The target is a peptidylprolyl isomerase from Clupeocephala: MGVEIETITPGDGRTFPKKGQTCVVHYVGSLTDGRKFDSSRDRDKPFRFKIGKQEVIRGWEEGVVQMSVGQRAKLTCSPDYAYGNKGHPGIIPPNATLIFDVELLGLE

The starting nanobody, numbered sequentially along its chain: QVQLQESGGGLVQAGGSLRLSCTTSGRTSRIKVISWFRQAPGEEREFVGAILWNGGSTDYADSVKGRFTISRDNAKNTFYLQMNSLKTEDTAVYYCAASRLYMARRSEDYDYWGQGTQVTVSS

Every structure and outcome here is computed by a prediction model, with no binding measured.

What happens with Lys32→Phe, Leu101→Phe, Tyr102→Met and Met103→Leu? The nanobody's Lys32, in CDR1, grazes target Asp38, while in CDR3 Leu101 rests against target Arg43 and Phe47, Tyr102 against Phe37 and Ile91, and Met103 against Tyr27 and Trp60. The candidate ranks worse, so the start remains the running best. No reliable pose emerges, suggesting that hydrophobic character alone is not enough.

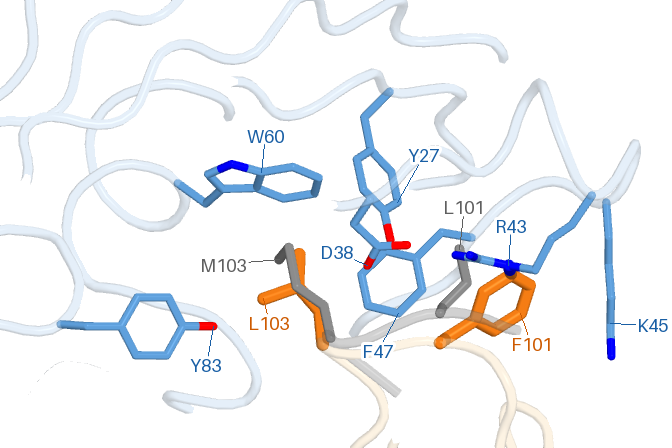
Met103→Leu and Leu101→Phe, with old side chains in gray, new ones in orange and target residues, including Tyr27 and Phe47, in blue. Only one of the repeated predictions is pictured each time, with dashes for its possible hydrogen bonds; the discussion ignores those that don't recur across predictions.

What about Ala104→Val, Arg105→Leu and Glu108→Gly in CDR3? The alanine has no steady partner, the arginine brushes target Glu55, and the glutamate makes a backbone hydrogen bond to target Lys45. The modelled interaction gets much stronger, and this becomes the running best. Binder Val104 and Ser107 now lean on target Phe47, although binder Arg106 loses its salt bridge to target Glu55. Glycine's flexibility may help the loop settle, but no change is isolated.

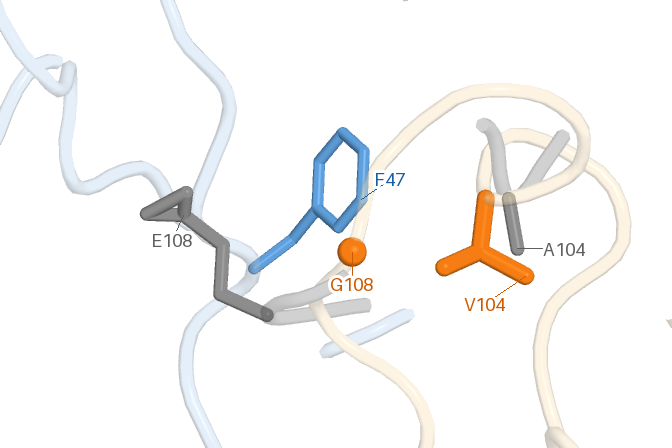
Glu108→Gly and Ala104→Val with target Phe47, the old binder overlaid on the new pose.

How do Asn54→Ser, Leu101→Lys, Met103→Gly and Leu105→Tyr fare? Binder Leu101 and Met103 both contact target Tyr27 and Phe47, while binder Asn54 and Leu105 skim target Pro89 and His88, respectively. This candidate falls far below the running best in silico and cannot be placed reliably. Removing a side chain and adding a charge probably suits this aromatic pocket poorly.

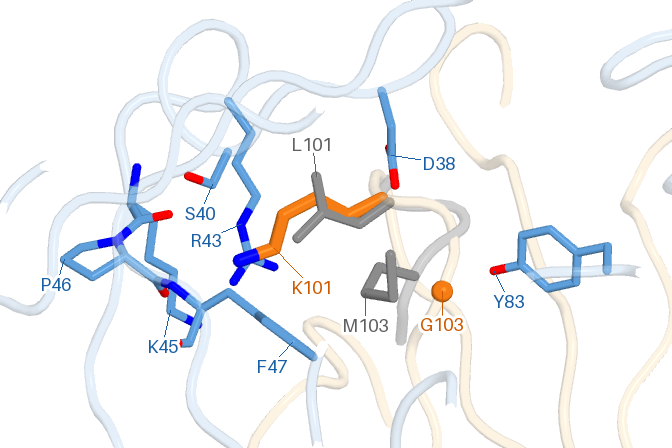
Met103→Gly and Leu101→Lys overlaid on the earlier pose, with target Asp38, Arg43 and Phe47.

What follows from Arg100→Tyr, Tyr102→Gln, Met103→Leu and Asp111→Glu? The arginine and aspartate both meet target Arg43, the tyrosine covers target Phe37, and the methionine fills the pocket. Binding is predicted to weaken greatly. The pose is uncertain, though losing the ring at binder position 102 may contribute.

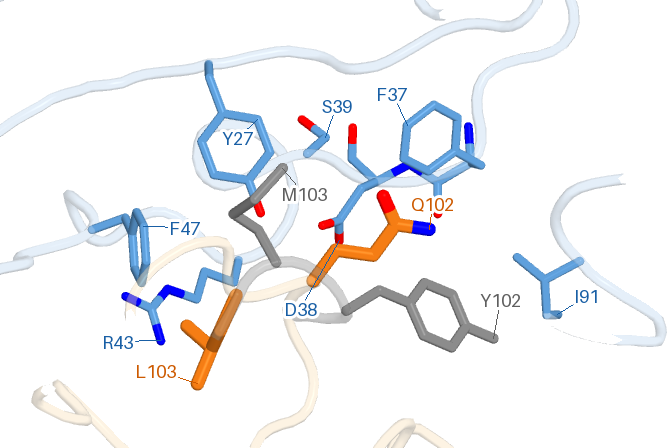
Met103→Leu and Tyr102→Gln overlaid on the earlier pose, with target Tyr27, Phe37 and Ile91.

Where do Ile34→Met, Asn54→Ser, Ser57→Ala and Val104→Ala lead? The CDR1 isoleucine has no steady contact, and the valine lies on target Phe47. In CDR2, the asparagine grazes target Pro89 and the serine hydrogen-bonds to target His88. The candidate outperforms the running best in silico, and all four changes carry forward. Binder Ala57 and Ala104 only brush the target, and Met34 and Ser54 make no lasting contact, so these contacts do not explain the gain.

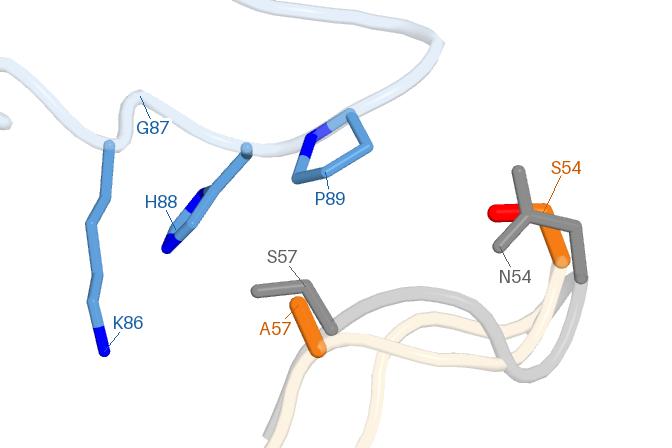
Ser57→Ala and Asn54→Ser with target His88 and Pro89.

What do Lys32→Met, Met103→Thr, Arg106→Lys and Ser107→Tyr do? In the running best, the lysine forms a salt bridge with target Asp38, the methionine occupies the pocket, and the arginine and serine touch target Glu55. The predicted effect is strongly negative, with no dependable pose. Losing the charge pair and shortening the pocket side chain are both plausible causes.

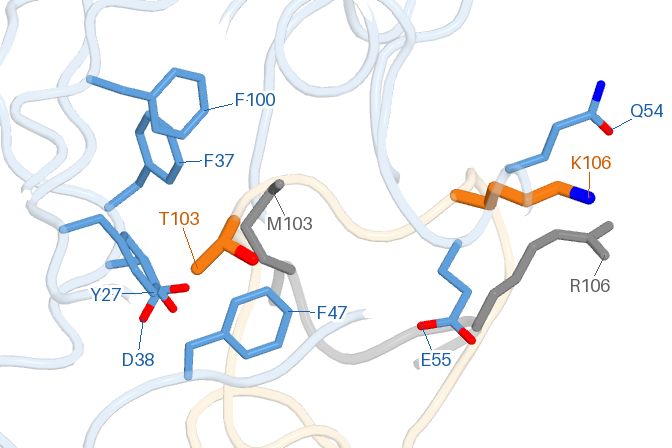
Met103→Thr and Arg106→Lys with target Tyr27, Phe47 and Glu55.

And Lys32→Ala, Met34→Ile, Leu101→Phe and Met103→Leu? Binder Lys32 pairs with target Asp38, binder Met34 has no steady partner, and the other two share target Tyr27 and Phe47. This candidate ranks far worse. Its placement is unresolved, but alanine cannot keep the salt bridge, and phenylalanine may crowd the pocket's edge.

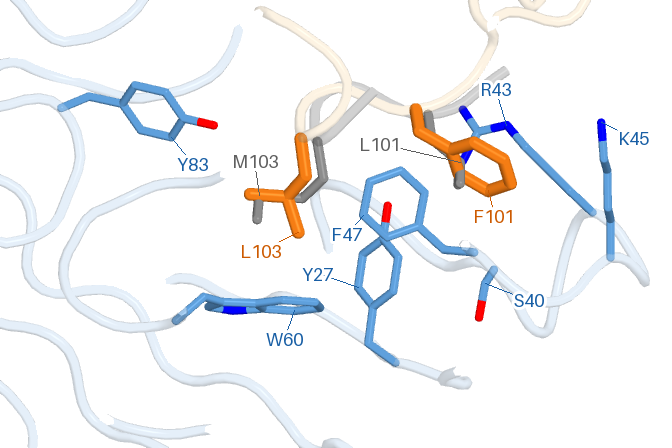
Met103→Leu and Leu101→Phe with target Tyr27, Phe47 and Trp60.

How does CDR3 respond to Arg100→Asp, Leu101→Ser, Tyr102→Leu and Asp111→Glu? The tyrosine lies on target Phe37 and Ile91, and the others all contact target Arg43. The modelled interaction gets much weaker. Binder Asp100 still meets target Arg43, binder Leu102 keeps the tyrosine's partners, and binder Glu111 pairs with target Lys45 instead. Binder Ser101 trades broad packing for a hydrogen bond to target Tyr27, probably a poor exchange.

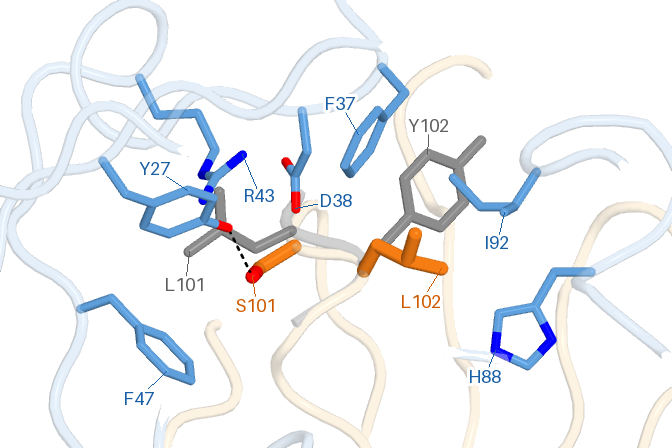
Tyr102→Leu and Leu101→Ser with target Tyr27, Phe37 and His88.

What comes of Arg106→Lys, Ser107→Asn and Asp111→Gly? The arginine touches target Glu55, the serine target Phe47 and Glu55, and the aspartate pairs with target Arg43. The candidate underperforms badly in silico. It finds no convincing pose even with binder positions 101 to 103 intact, which suggests that the flanking contacts matter too.

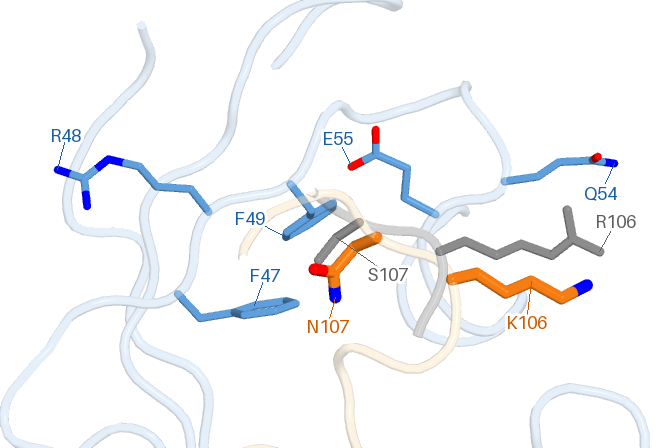
Ser107→Asn and Arg106→Lys with target Phe47 and Glu55.

What if Met34→Ile, Ala57→Ser, Leu105→Arg and Gly108→Glu restore starting residues? The methionine has no stable contact, the alanine and leucine graze target His88, and the glycine skims target Glu55. Predicted binding weakens sharply. Binder Ser57 regains its hydrogen bond to target His88 and binder Arg106 its salt bridge to target Glu55. However, binder Ser107 leaves target Phe47 and binder Glu44 loses target Lys50, so the restored polar bonds may come with a less favorable seating.

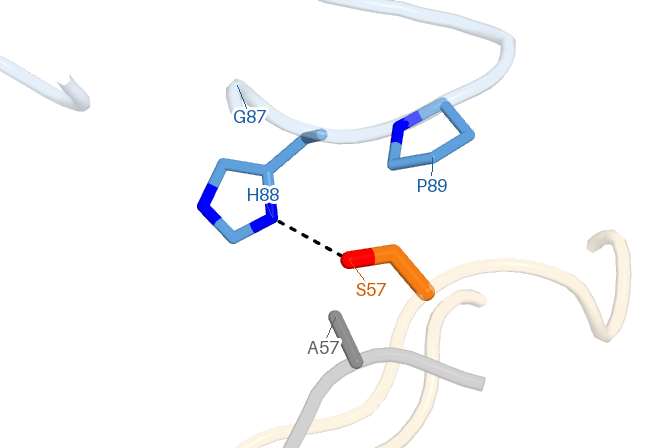
Ala57→Ser with target Gly87, His88 and Pro89.

How do Arg100→Glu, Met103→Trp, Leu105→Gln and Asp111→Trp compare? The arginine and aspartate engage target Arg43, the methionine reaches target Trp60, and the leucine brushes target His88. The candidate ranks far worse, without a trustworthy pose. Tryptophan may be too bulky for the pocket, and it cannot replace the aspartate's charge.

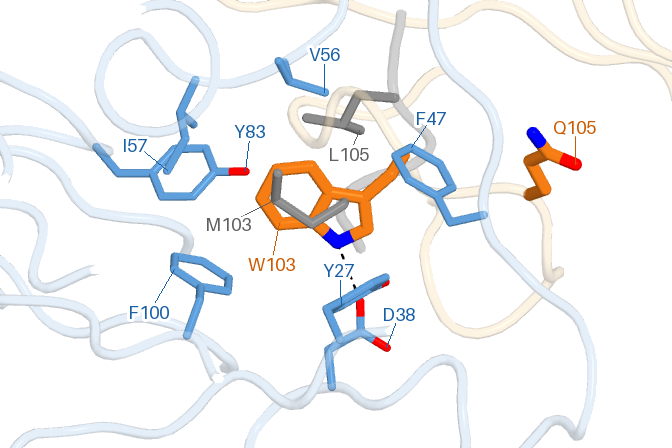
Met103→Trp and Leu105→Gln with target Tyr27, Val56 and Phe100.

What results from Arg100→Glu, Leu101→Phe, Met103→Leu and Ala104→Ser? The arginine hydrogen-bonds to the backbone of target Arg43, and the others touch target Phe47, the alanine only lightly. Binding is predicted to be much weaker. No clear pose is available, but branched leucine may fail to follow methionine's slender path into the pocket.

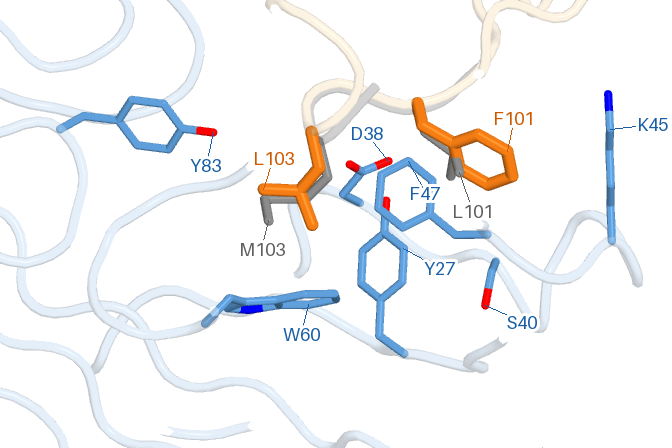
Met103→Leu and Leu101→Phe with target Tyr27, Asp38 and Trp60.

What about Met103→Asn, Arg106→Lys and Ser107→Val? The methionine sits among target Tyr27, Trp60 and Phe100, and the other two border target Glu55. The predicted effect is large and negative, and the binder's position is left uncertain. Burying a polar amide among aromatic rings is a likely cost.

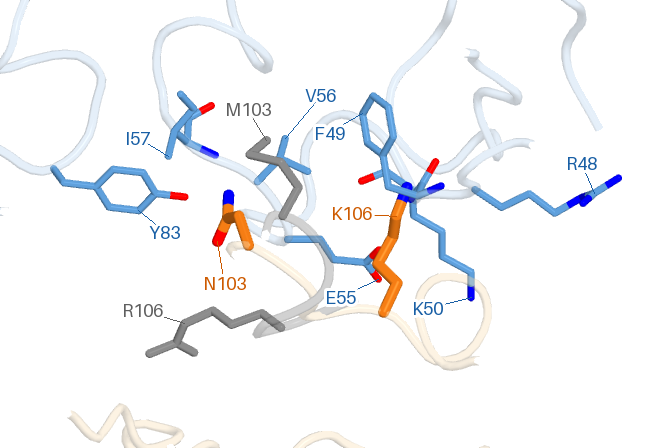
Met103→Asn and Arg106→Lys overlaid on the earlier pose, with target Glu55, Val56 and Ile57.

Where do Lys32→Glu, Tyr102→Ile and Ser107→Gly take the design? The lysine and tyrosine both contact target Phe37 and Asp38, and the serine rests on target Phe47. The modelled interaction becomes far weaker. Binder Ile102 keeps the tyrosine's partners, but binder Gly107 loses target Phe47 and binder Glu32 only grazes target Ile91. The reversed charge may be repelled by target Asp38.

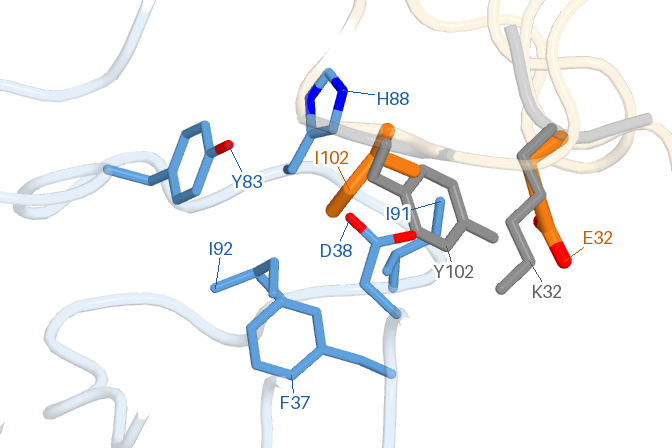
Tyr102→Ile and Lys32→Glu with target Phe37, Asp38 and Ile91.

How do Leu101→Phe, Met103→Ala and Ala104→Ser fare? The leucine spans target Asp38 to Ser40, the methionine fills the pocket, and the alanine skims target Phe47. In silico, this candidate underperforms by a wide margin and yields no reliable pose. Added bulk at the rim probably cannot compensate for an emptied pocket.

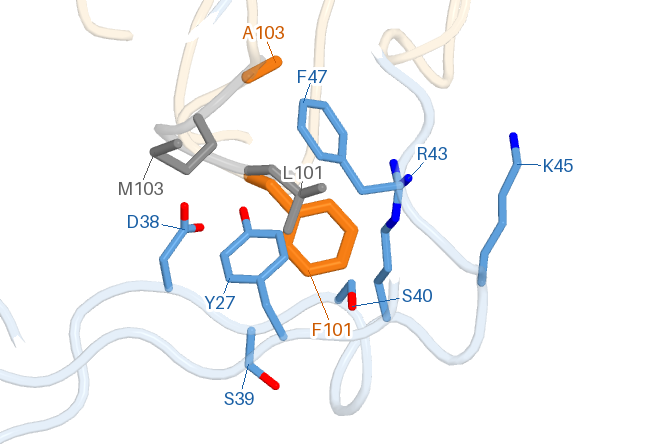
Leu101→Phe and Met103→Ala overlaid on the earlier pose, with target Tyr27, Arg43 and Phe47.

What happens with Ala57→Ser, Met103→Ala, Ala104→Ser and Asp109→Ser? The alanines brush target His88 and Phe47, respectively, the methionine reaches into the pocket, and the aspartate forms a salt bridge with target Arg43. The candidate ranks far worse. Binder Ala103 keeps the backbone hydrogen bond to target Asp38 but no longer reaches Val56, Trp60 or Phe100, and binder Ser109 lacks the salt bridge. Either loss could contribute.

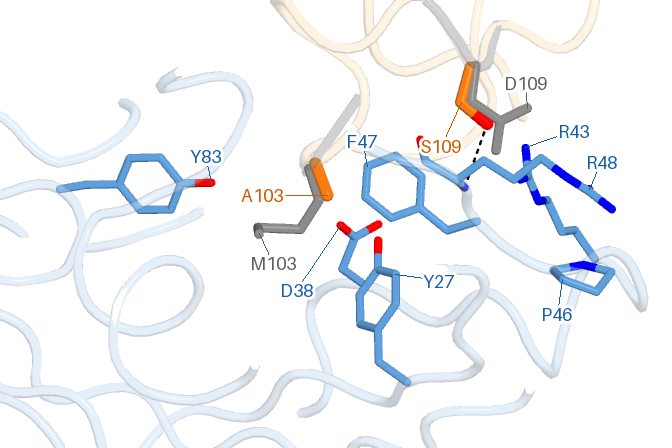
Met103→Ala and Asp109→Ser with target Asp38, Arg43 and Phe47.

What do Arg30→Lys, Lys32→Gly, Ala104→Thr and Asp111→Ser bring? The arginine hydrogen-bonds to the backbone of target Asp42, the lysine pairs with target Asp38, the alanine grazes target Phe47, and the aspartate pairs with target Arg43. Predicted binding drops steeply. The pose is unresolved, perhaps because those charge pairs help orient the nanobody.

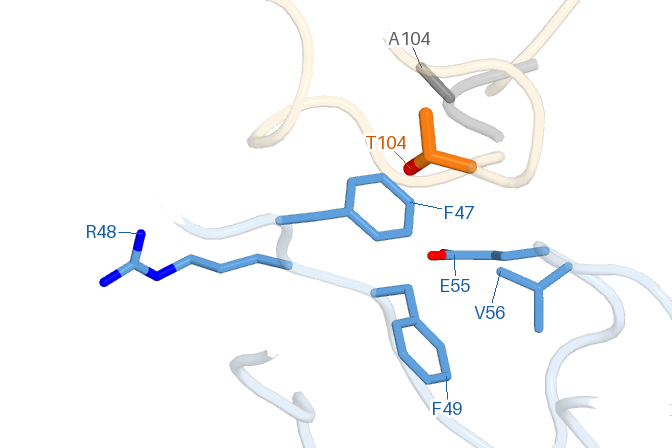
Ala104→Thr overlaid on the earlier pose, with target Phe47 and Glu55.

The overall best is the fifth candidate, which differs from the start by Ile34→Met, Asn54→Ser, Ser57→Ala, Arg105→Leu and Glu108→Gly. It ranks far better than the start, and its interface is predicted with moderate confidence.

Its sequence: QVQLQESGGGLVQAGGSLRLSCTTSGRTSRIKVMSWFRQAPGEEREFVGAILWSGGATDYADSVKGRFTISRDNAKNTFYLQMNSLKTEDTAVYYCAASRLYMALRSGDYDYWGQGTQVTVSS

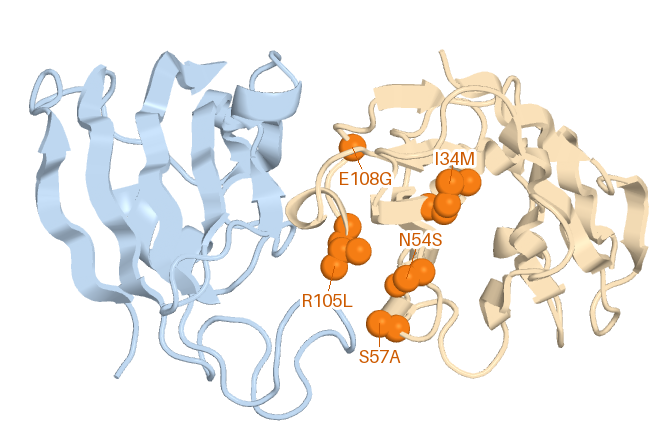
The whole final complex, with the target pale blue, the binder pale orange and side chains that differ from the start as orange spheres.

The predictions favor a CDR3 that matches the target's hydrophobic pocket in shape. That means leucine at binder position 101 against target Tyr27 and Phe47, tyrosine at 102 over target Phe37 and Ile91, and a long, flexible methionine at 103 reaching target Val56, Trp60 and Phe100. Backbone hydrogen bonds tie this stretch to target Asp38.

Around that core, they favor complementary charges: binder Lys32 with target Asp38, binder Asp109 and Asp111 with target Arg43, and the binder's framework Glu44 with target Lys50. The best design also keeps a small serine at binder position 107 against target Phe47. Binder Met34, Ala57, Leu105 and Gly108 are preferred as a group, despite making little direct contact.

The predictions disfavor candidates that shorten, branch or enlarge binder Met103, put a polar or aromatic side chain at 101, or remove the charges facing target Asp38 and Arg43. Because every candidate combines several changes, these preferences for individual positions remain inferences.